# Sequence changes in a minibinder against FliW

The target is the flagellar assembly factor FliW from *Magnetococcus marinus*.

Target sequence: MEIQGTRFGTLEFDEKEIIYLNEGLLGFPLSKQFLMFPYGEDSSFFWLQSVDEPEIAFIVINPFDFFSDLEFAVEDEDASSLVLARSEDVEIFTLVTIPEGRPEEMRTNLAGPVVVNVQNRLGKQILCKDYSPRQPLIPDSMRSQLKEQARSSKGGHVAGGR

Starting binder sequence: NFPDALLYSLPNGLVAFAMREEDGRSLEVFIWDRNDPKNFIRLIIRAPGEDDDDEVAEELDRIISSFIRDLRASGGDVEEVLRRYPDVIERVQ

A model of the two together, with the target as the first chain:
Amino acid sequence: MEIQGTRFGTLEFDEKEIIYLNEGLLGFPLSKQFLMFPYGEDSSFFWLQSVDEPEIAFIVINPFDFFSDLEFAVEDEDASSLVLARSEDVEIFTLVTIPEGRPEEMRTNLAGPVVVNVQNRLGKQILCKDYSPRQPLIPDSMRSQLKEQARSSKGGHVAGGR
Amino acid sequence: NFPDALLYSLPNGLVAFAMREEDGRSLEVFIWDRNDPKNFIRLIIRAPGEDDDDEVAEELDRIISSFIRDLRASGGDVEEVLRRYPDVIERVQ
Repeated sequence: MEIQGTRFGTLEFDEKEIIYLNEGLLGFPLSKQFLMFPYGEDSSFFWLQSVDEPEIAFIVINPFDFFSDLEFAVEDEDASSLVLARSEDVEIFTLVTIPEGRPEEMRTNLAGPVVVNVQNRLGKQILCKDYSPRQPLIPDSMRSQLKEQARSSKGGHVAGGR
Repeated sequence: NFPDALLYSLPNGLVAFAMREEDGRSLEVFIWDRNDPKNFIRLIIRAPGEDDDDEVAEELDRIISSFIRDLRASGGDVEEVLRRYPDVIERVQ
């Protein structure tokens, strides 16, 4: 199978690689079929590429790699719709937003994790109200230091204020 | 398009965040334990001996990839791995 017009050009893939989000993602209800592949060989980012809308792609992470003590409650209705039989069949991904020019402000949506049953490749974005939709990935102390560094660099030239 | 910064999960609960400096000639790298984020290591990666901007960018990418792979292989022993890069990676206080 093949899709054209992606940011990666033409993508060739096997139908077995498709992840099915029958209700889409928040704000993207028409994107129901996705491909997932790593961004490079060393980073923890994955691309989540829409098959239905080739110009749409998201960056996602496995949030358990970056946060301790996460517990995402999957309601019985959602577990039934995904045909979930065992907890080890679940993979969880969260969308990442990276502001242009301010990568230290990258955040992930812990309130809307994408739950995937790896056996049947059915997935759903669920709502977890106890978590932030804009959880920082970079700790506050580092973001503060990077902000101070940028101010010092610009201050050395007496640049116009922002 | 692709982000100007990358995030890496590492063994033993370590995380690395790498971003390109504004001049494009160095990378700033932060490493922390996700359970103790107030205590972090700050590194600067440079590509000495390269003058062309594209060659600098490629060399920086090679150095960070090698460094991350070594960190993963060492089980997250940052101090031991850092000693392997004395000319290109500098720890900043």

All structures and outcomes are computed rather than measured, with each change judged by how a prediction rates the interface.

## Step 1: F2K/W32I/K38N

F2K/W32I/K38N is predicted to weaken binding, so the starting design remains the incumbent. Binder loop residue F2 lies against target Y39 and W47, whereas lysine only grazes Y39. In binder strand 3, I32 still meets target P139 and M142, and loop residue N38 gains a hydrogen bond to target S141. The loss of aromatic surface may outweigh that bond.

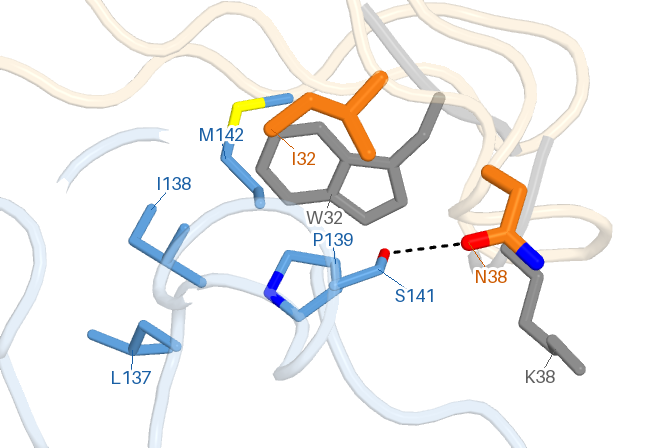
W32I and K38N near target P139, S141 and M142, with old side chains gray, new ones orange and target residues blue. Only one of the repeated predictions is pictured each time, with dashes for its possible hydrogen bonds; the discussion ignores those that don't recur across predictions.

## Step 2: V15F/M19E/S65N

With V15F/M19E/S65N, the modelled interface deteriorates. In binder strand 2, position 15 keeps its contact with target F66, but E19 gives up most of methionine's packing against target P103 and L146, a nonpolar patch that probably disfavors a charge. Binder helix position 65 trades a hydrogen bond to target D42 for contact with E41. The backbone pairing of binder L7 with target S44 also disappears.

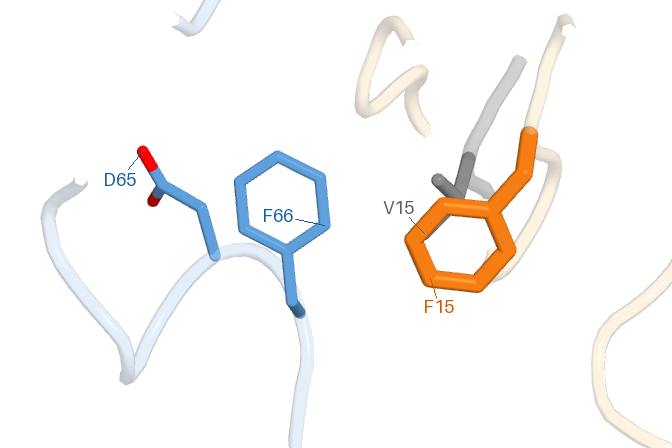
V15F beside target D65 and F66.

## Step 3: P3E/A5L/R34K

P3E/A5L/R34K leaves predicted affinity about the same and is not retained. The binder's E3 backbone bonds to target Y39, and L5 in strand 1 reaches target I98 as well as P103. Binder loop residue K34 keeps arginine's bond to the target backbone at F64, but not at D65. Binder L6 loses its packing on target Y39, S43 and F45, so gains and losses may cancel.

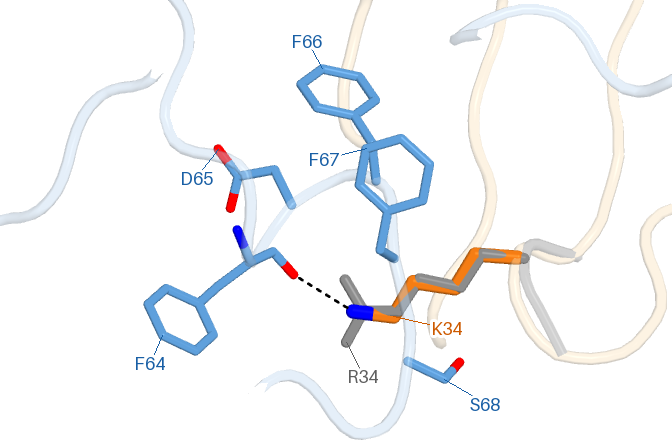
R34K alongside target F64 through S68.

## Step 4: R34T/S65Y

The R34T/S65Y variant is inferior by the score. Threonine still touches target F66 but lacks arginine's bonds to the F64 and D65 backbone. Tyrosine forfeits serine's bond to target D42, and binder R69 loses its salt bridge to that residue. Thinner polar contact at both sites is a plausible cause.

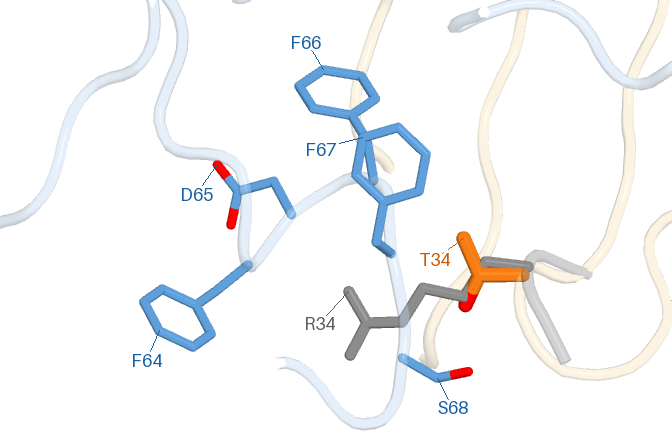
R34T with target F64, D65 and F66.

## Step 5: A5L/F40R

Predicted affinity is far lower with A5L/F40R. In the incumbent, binder A5 rests on target P103, and binder loop residue F40 on target M142. The variant cannot be placed reliably, leaving its contacts unknown. Because A5L was tolerated among the changes of step 3, suspicion falls on the charge at position 40, although that change is not isolated.

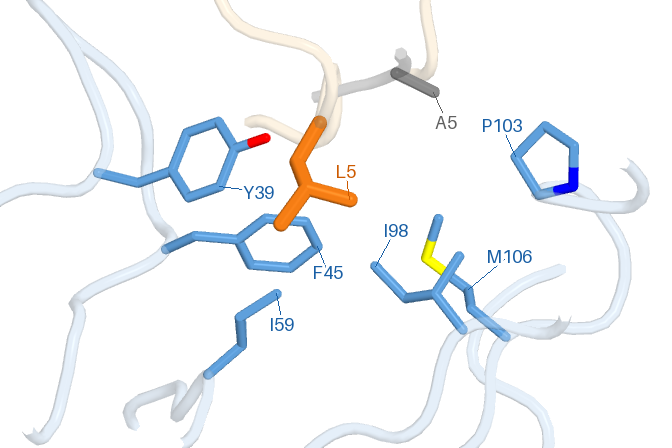
The A5L site with target F45, I98 and P103.

## Step 6: L7V/F40S

L7V/F40S is predicted to impair binding severely. In binder strand 1, L7 fits among target F45, F66, M106 and L137. The shorter valine preserves backbone pairing with target S44 but no longer reaches M106 or L137. Binder S40 still meets target M142, with much less nonpolar surface than phenylalanine. Either reduction in hydrophobic packing could contribute.

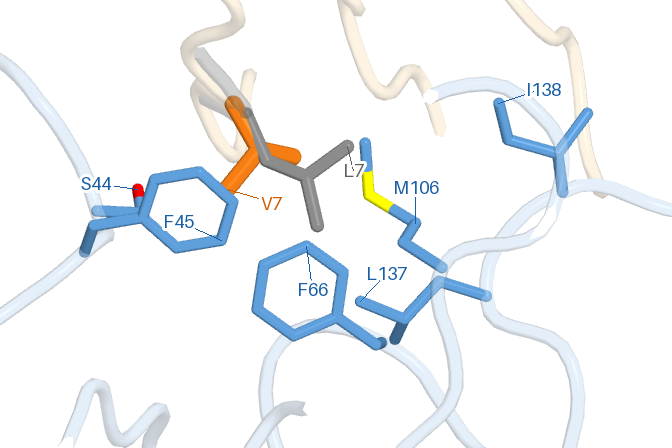
L7V among target S44, F45, F66, M106 and L137.

## Step 7: S9A/V15H/S65N

With S9A/V15H/S65N, the modelled interface improves, and this variant becomes the incumbent. In binder strand 1, A9 loses serine's side-chain bond to target S44 but keeps the backbone bond. Binder H15 stays against target F66 and adds a hydrogen bond to the D65 backbone, which binder R34 relinquishes. Binder N65 bonds to target E41 instead of D42. Histidine may suit its site by combining a ring with a hydrogen-bond donor, but the three contributions cannot be separated.

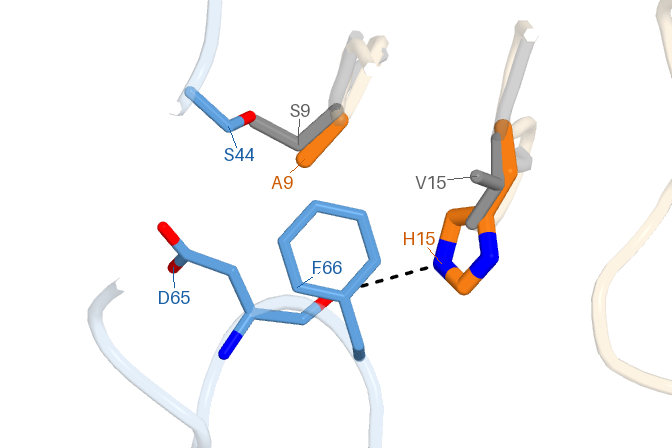
S9A and V15H near target S44, D65 and F66.

## Step 8: H15V/N65H

H15V/N65H lowers predicted affinity. Valine retains contact with target F66 but cannot bond to the D65 backbone, which binder R34 takes up again. Binder H65 leans on target D42 and drops the bond to E41. Since A9 is still present, the result suggests that binder position 15, 65 or both mattered in step 7.

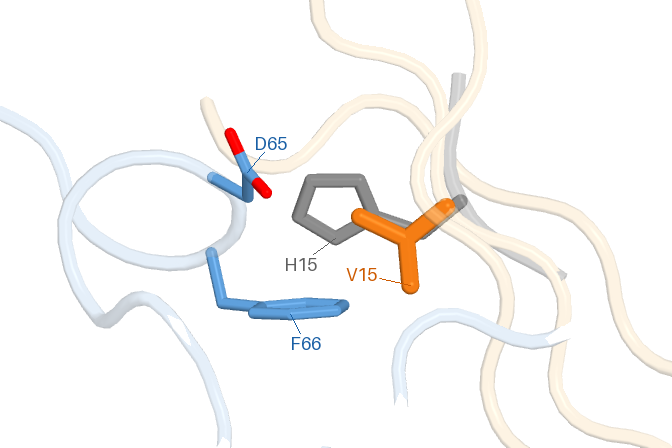
H15V next to target D65 and F66.

## Step 9: F2P/E22P/R72K

F2P/E22P/R72K is about level with the incumbent by the score and is not carried forward. Binder P2 keeps contact with target Y39 and W47 but not F8, while loop position 22 has no stable target partner before or after. In the binder helix, K72 adds a salt bridge to target D42, perhaps offset by the loss of bonds from binder N65 and R69 to target E41.

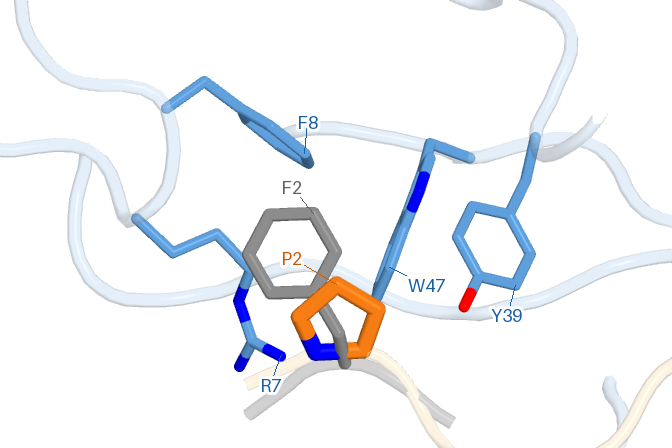
F2P with target R7, F8, Y39 and W47.

## Step 10: H15L/W32L

The modelled interface deteriorates sharply with H15L/W32L. Binder L15 touches target F66 and P139 but offers no side-chain donor for the D65 backbone. Binder L32 keeps tryptophan's target partners, P139 and M142, with a smaller surface. Hydrophobicity alone seems insufficient at one or both positions.

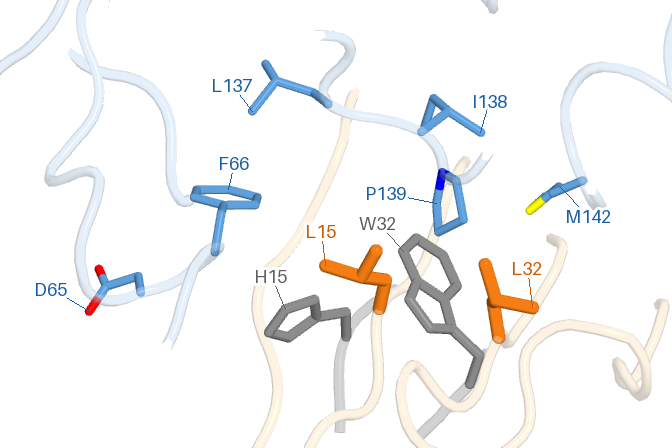
H15L and W32L near target D65, F66, P139 and M142.

## Step 11: P37Y/K38Q

P37Y/K38Q, in a binder loop, is predicted to weaken binding. Tyrosine keeps proline's contact with target P139 and gains a backbone bond to S141, which binder position 38 only brushes in either form. Farther away, binder F2 loses its packing against target F8 and Y39. The local contacts do not explain the decline.

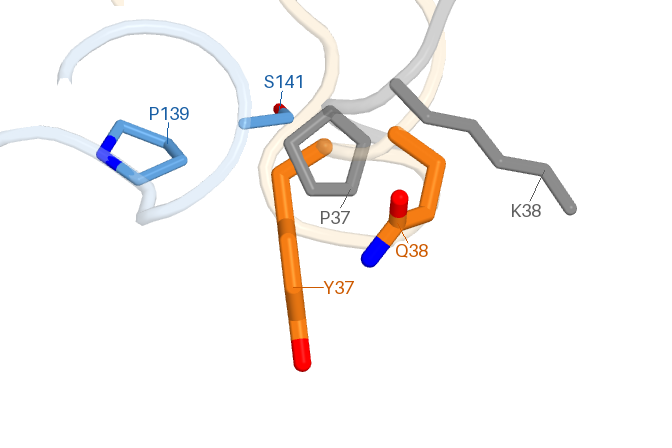
P37Y and K38Q beside target P139 and S141.

## Step 12: F2V/L7I

F2V/L7I is far inferior by the score. Valine loses phenylalanine's contacts with target F8, Y39 and W47. Binder I7 keeps the same hydrophobic neighbors and still pairs with the target S44 backbone, although another bond to S44 is lost. The cost may come from a loosened binder N-terminus, or from a poor fit of β-branched side chains at position 7, consistent with step 6.

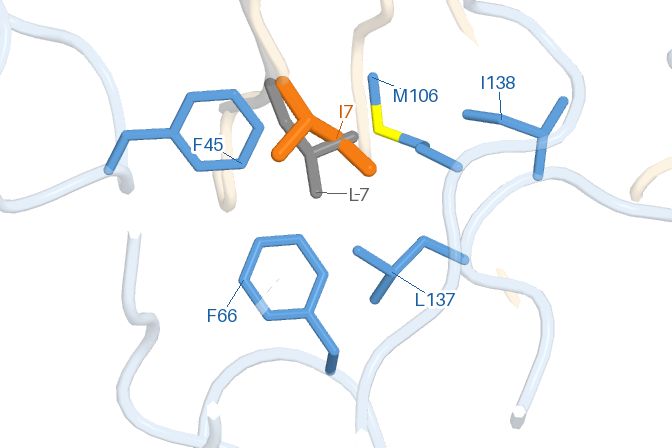
L7I among target F45, F66, M106 and L137.

## Step 13: N1S/N65S

Predicted binding is essentially unchanged by N1S/N65S, and the incumbent stays. The binder's first residue loses its backbone bond to target R7, and position 65 loses its bond to target E41. Binder R72 meanwhile gains a salt bridge to target D42. Neither lost bond appears essential, which indirectly points to H15 as the more important loss in step 8.

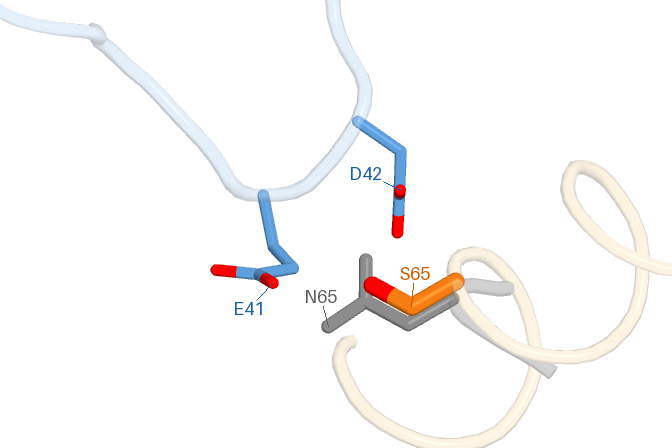
N65S near target E41 and D42.

## Step 14: D4T/L7W

D4T/L7W is predicted to weaken binding greatly. Binder loop residue D4 has no persistent target contact, whereas L7 both pairs with target S44 and occupies the hydrophobic pocket. No dependable binding arrangement emerges for the variant. Tryptophan is probably too bulky for the pocket, though an effect of D4T cannot be excluded.

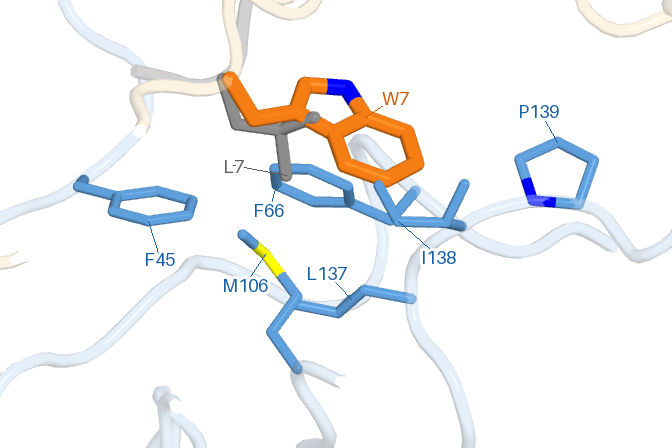
The L7W site with target F45, F66, M106 and L137.

## Step 15: K38E/R72K

Predicted affinity is slightly higher with K38E/R72K, which becomes the incumbent. Binder position 38 remains marginal to target S141. Binder K72 keeps arginine's bond to the target D42 backbone and adds a salt bridge to its carboxylate. That pairing may help, but it also appeared in step 9 without a net gain.

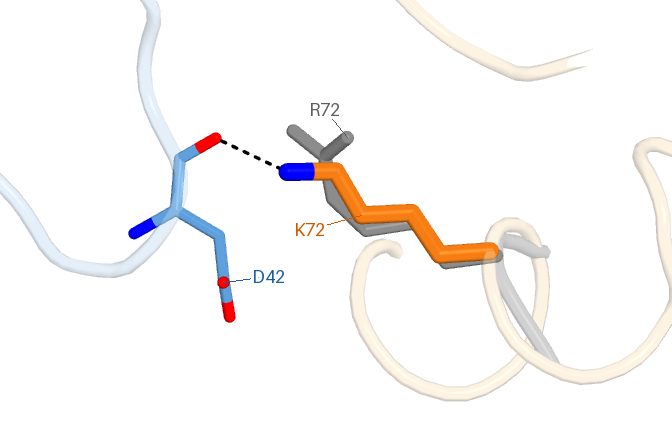
R72K beside target D42.

## Step 16: F2P/E28S

F2P/E28S is predicted to improve binding and is retained. In the preceding incumbent, binder F2 only skims target Y39, and proline does the same. In binder strand 3, S28 loses glutamate's faint contact with target L146, while R42 in strand 4 gains a hydrogen bond to target Q145. Removing the acid may free that arginine, but the changed residues' own contacts do not account for the gain.

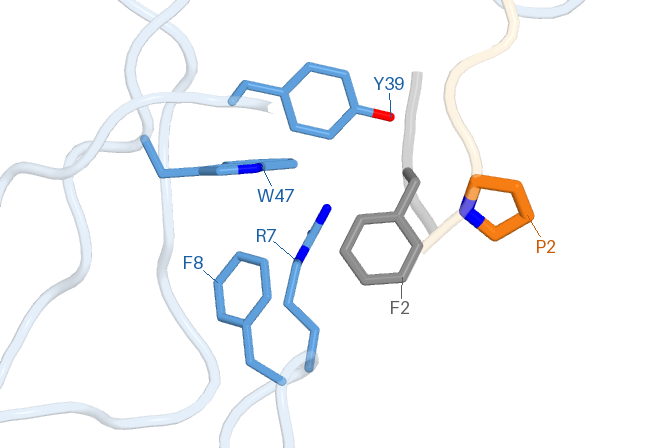
F2P near target R7, F8, Y39 and W47.

## The resulting design

The best design is that of step 16. It carries F2P/S9A/V15H/E28S/K38E/S65N/R72K, is far superior to the start by the score, and has a confidently predicted interface.

Final binder sequence: NPPDALLYALPNGLHAFAMREEDGRSLSVFIWDRNDPENFIRLIIRAPGEDDDDEVAEELDRIINSFIRDLKASGGDVEEVLRRYPDVIERVQ

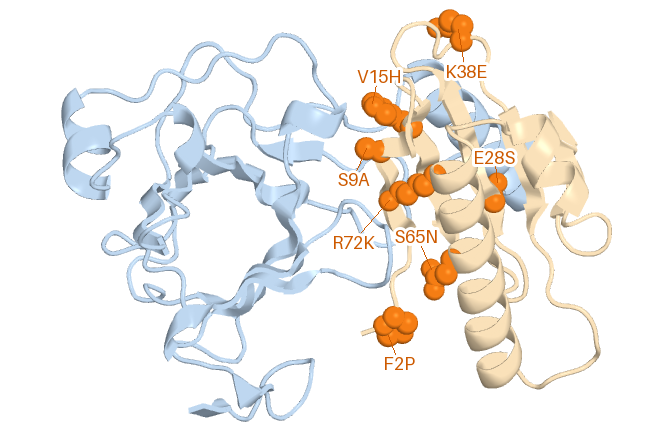
The final complex, with the target pale blue, the binder pale orange and side chains that differ from the start as orange spheres.

## What the predictions favor against FliW

The predictions favor a binder strand that pairs with the target backbone at S44 and places L7 among target F45, F66, M106 and L137. Binder L6 and Y8 flank this anchor, and alanine suffices at position 9. A broad nonpolar face of binder F17, M19, F30, W32, P37 and F40 covers target P103, M106, I138, P139, M142 and L146, although F17 and F30 were never varied.

Around this core, polar side chains appear useful. Binder H15 both touches target F66 and bonds to the D65 backbone. Basic residues at binder positions 69 and 72 complement target E41 and D42, and binder R42 bonds to target Q145 and Q149.

Because every change was tested alongside others, the cautions are inferences. Variants with valine, isoleucine or tryptophan at binder position 7 all fare far worse, as do those with arginine or serine at 40. The predictions also argue against an aliphatic replacement for binder W32, an acid at 19, and lysine or valine at position 2, where proline is tolerated.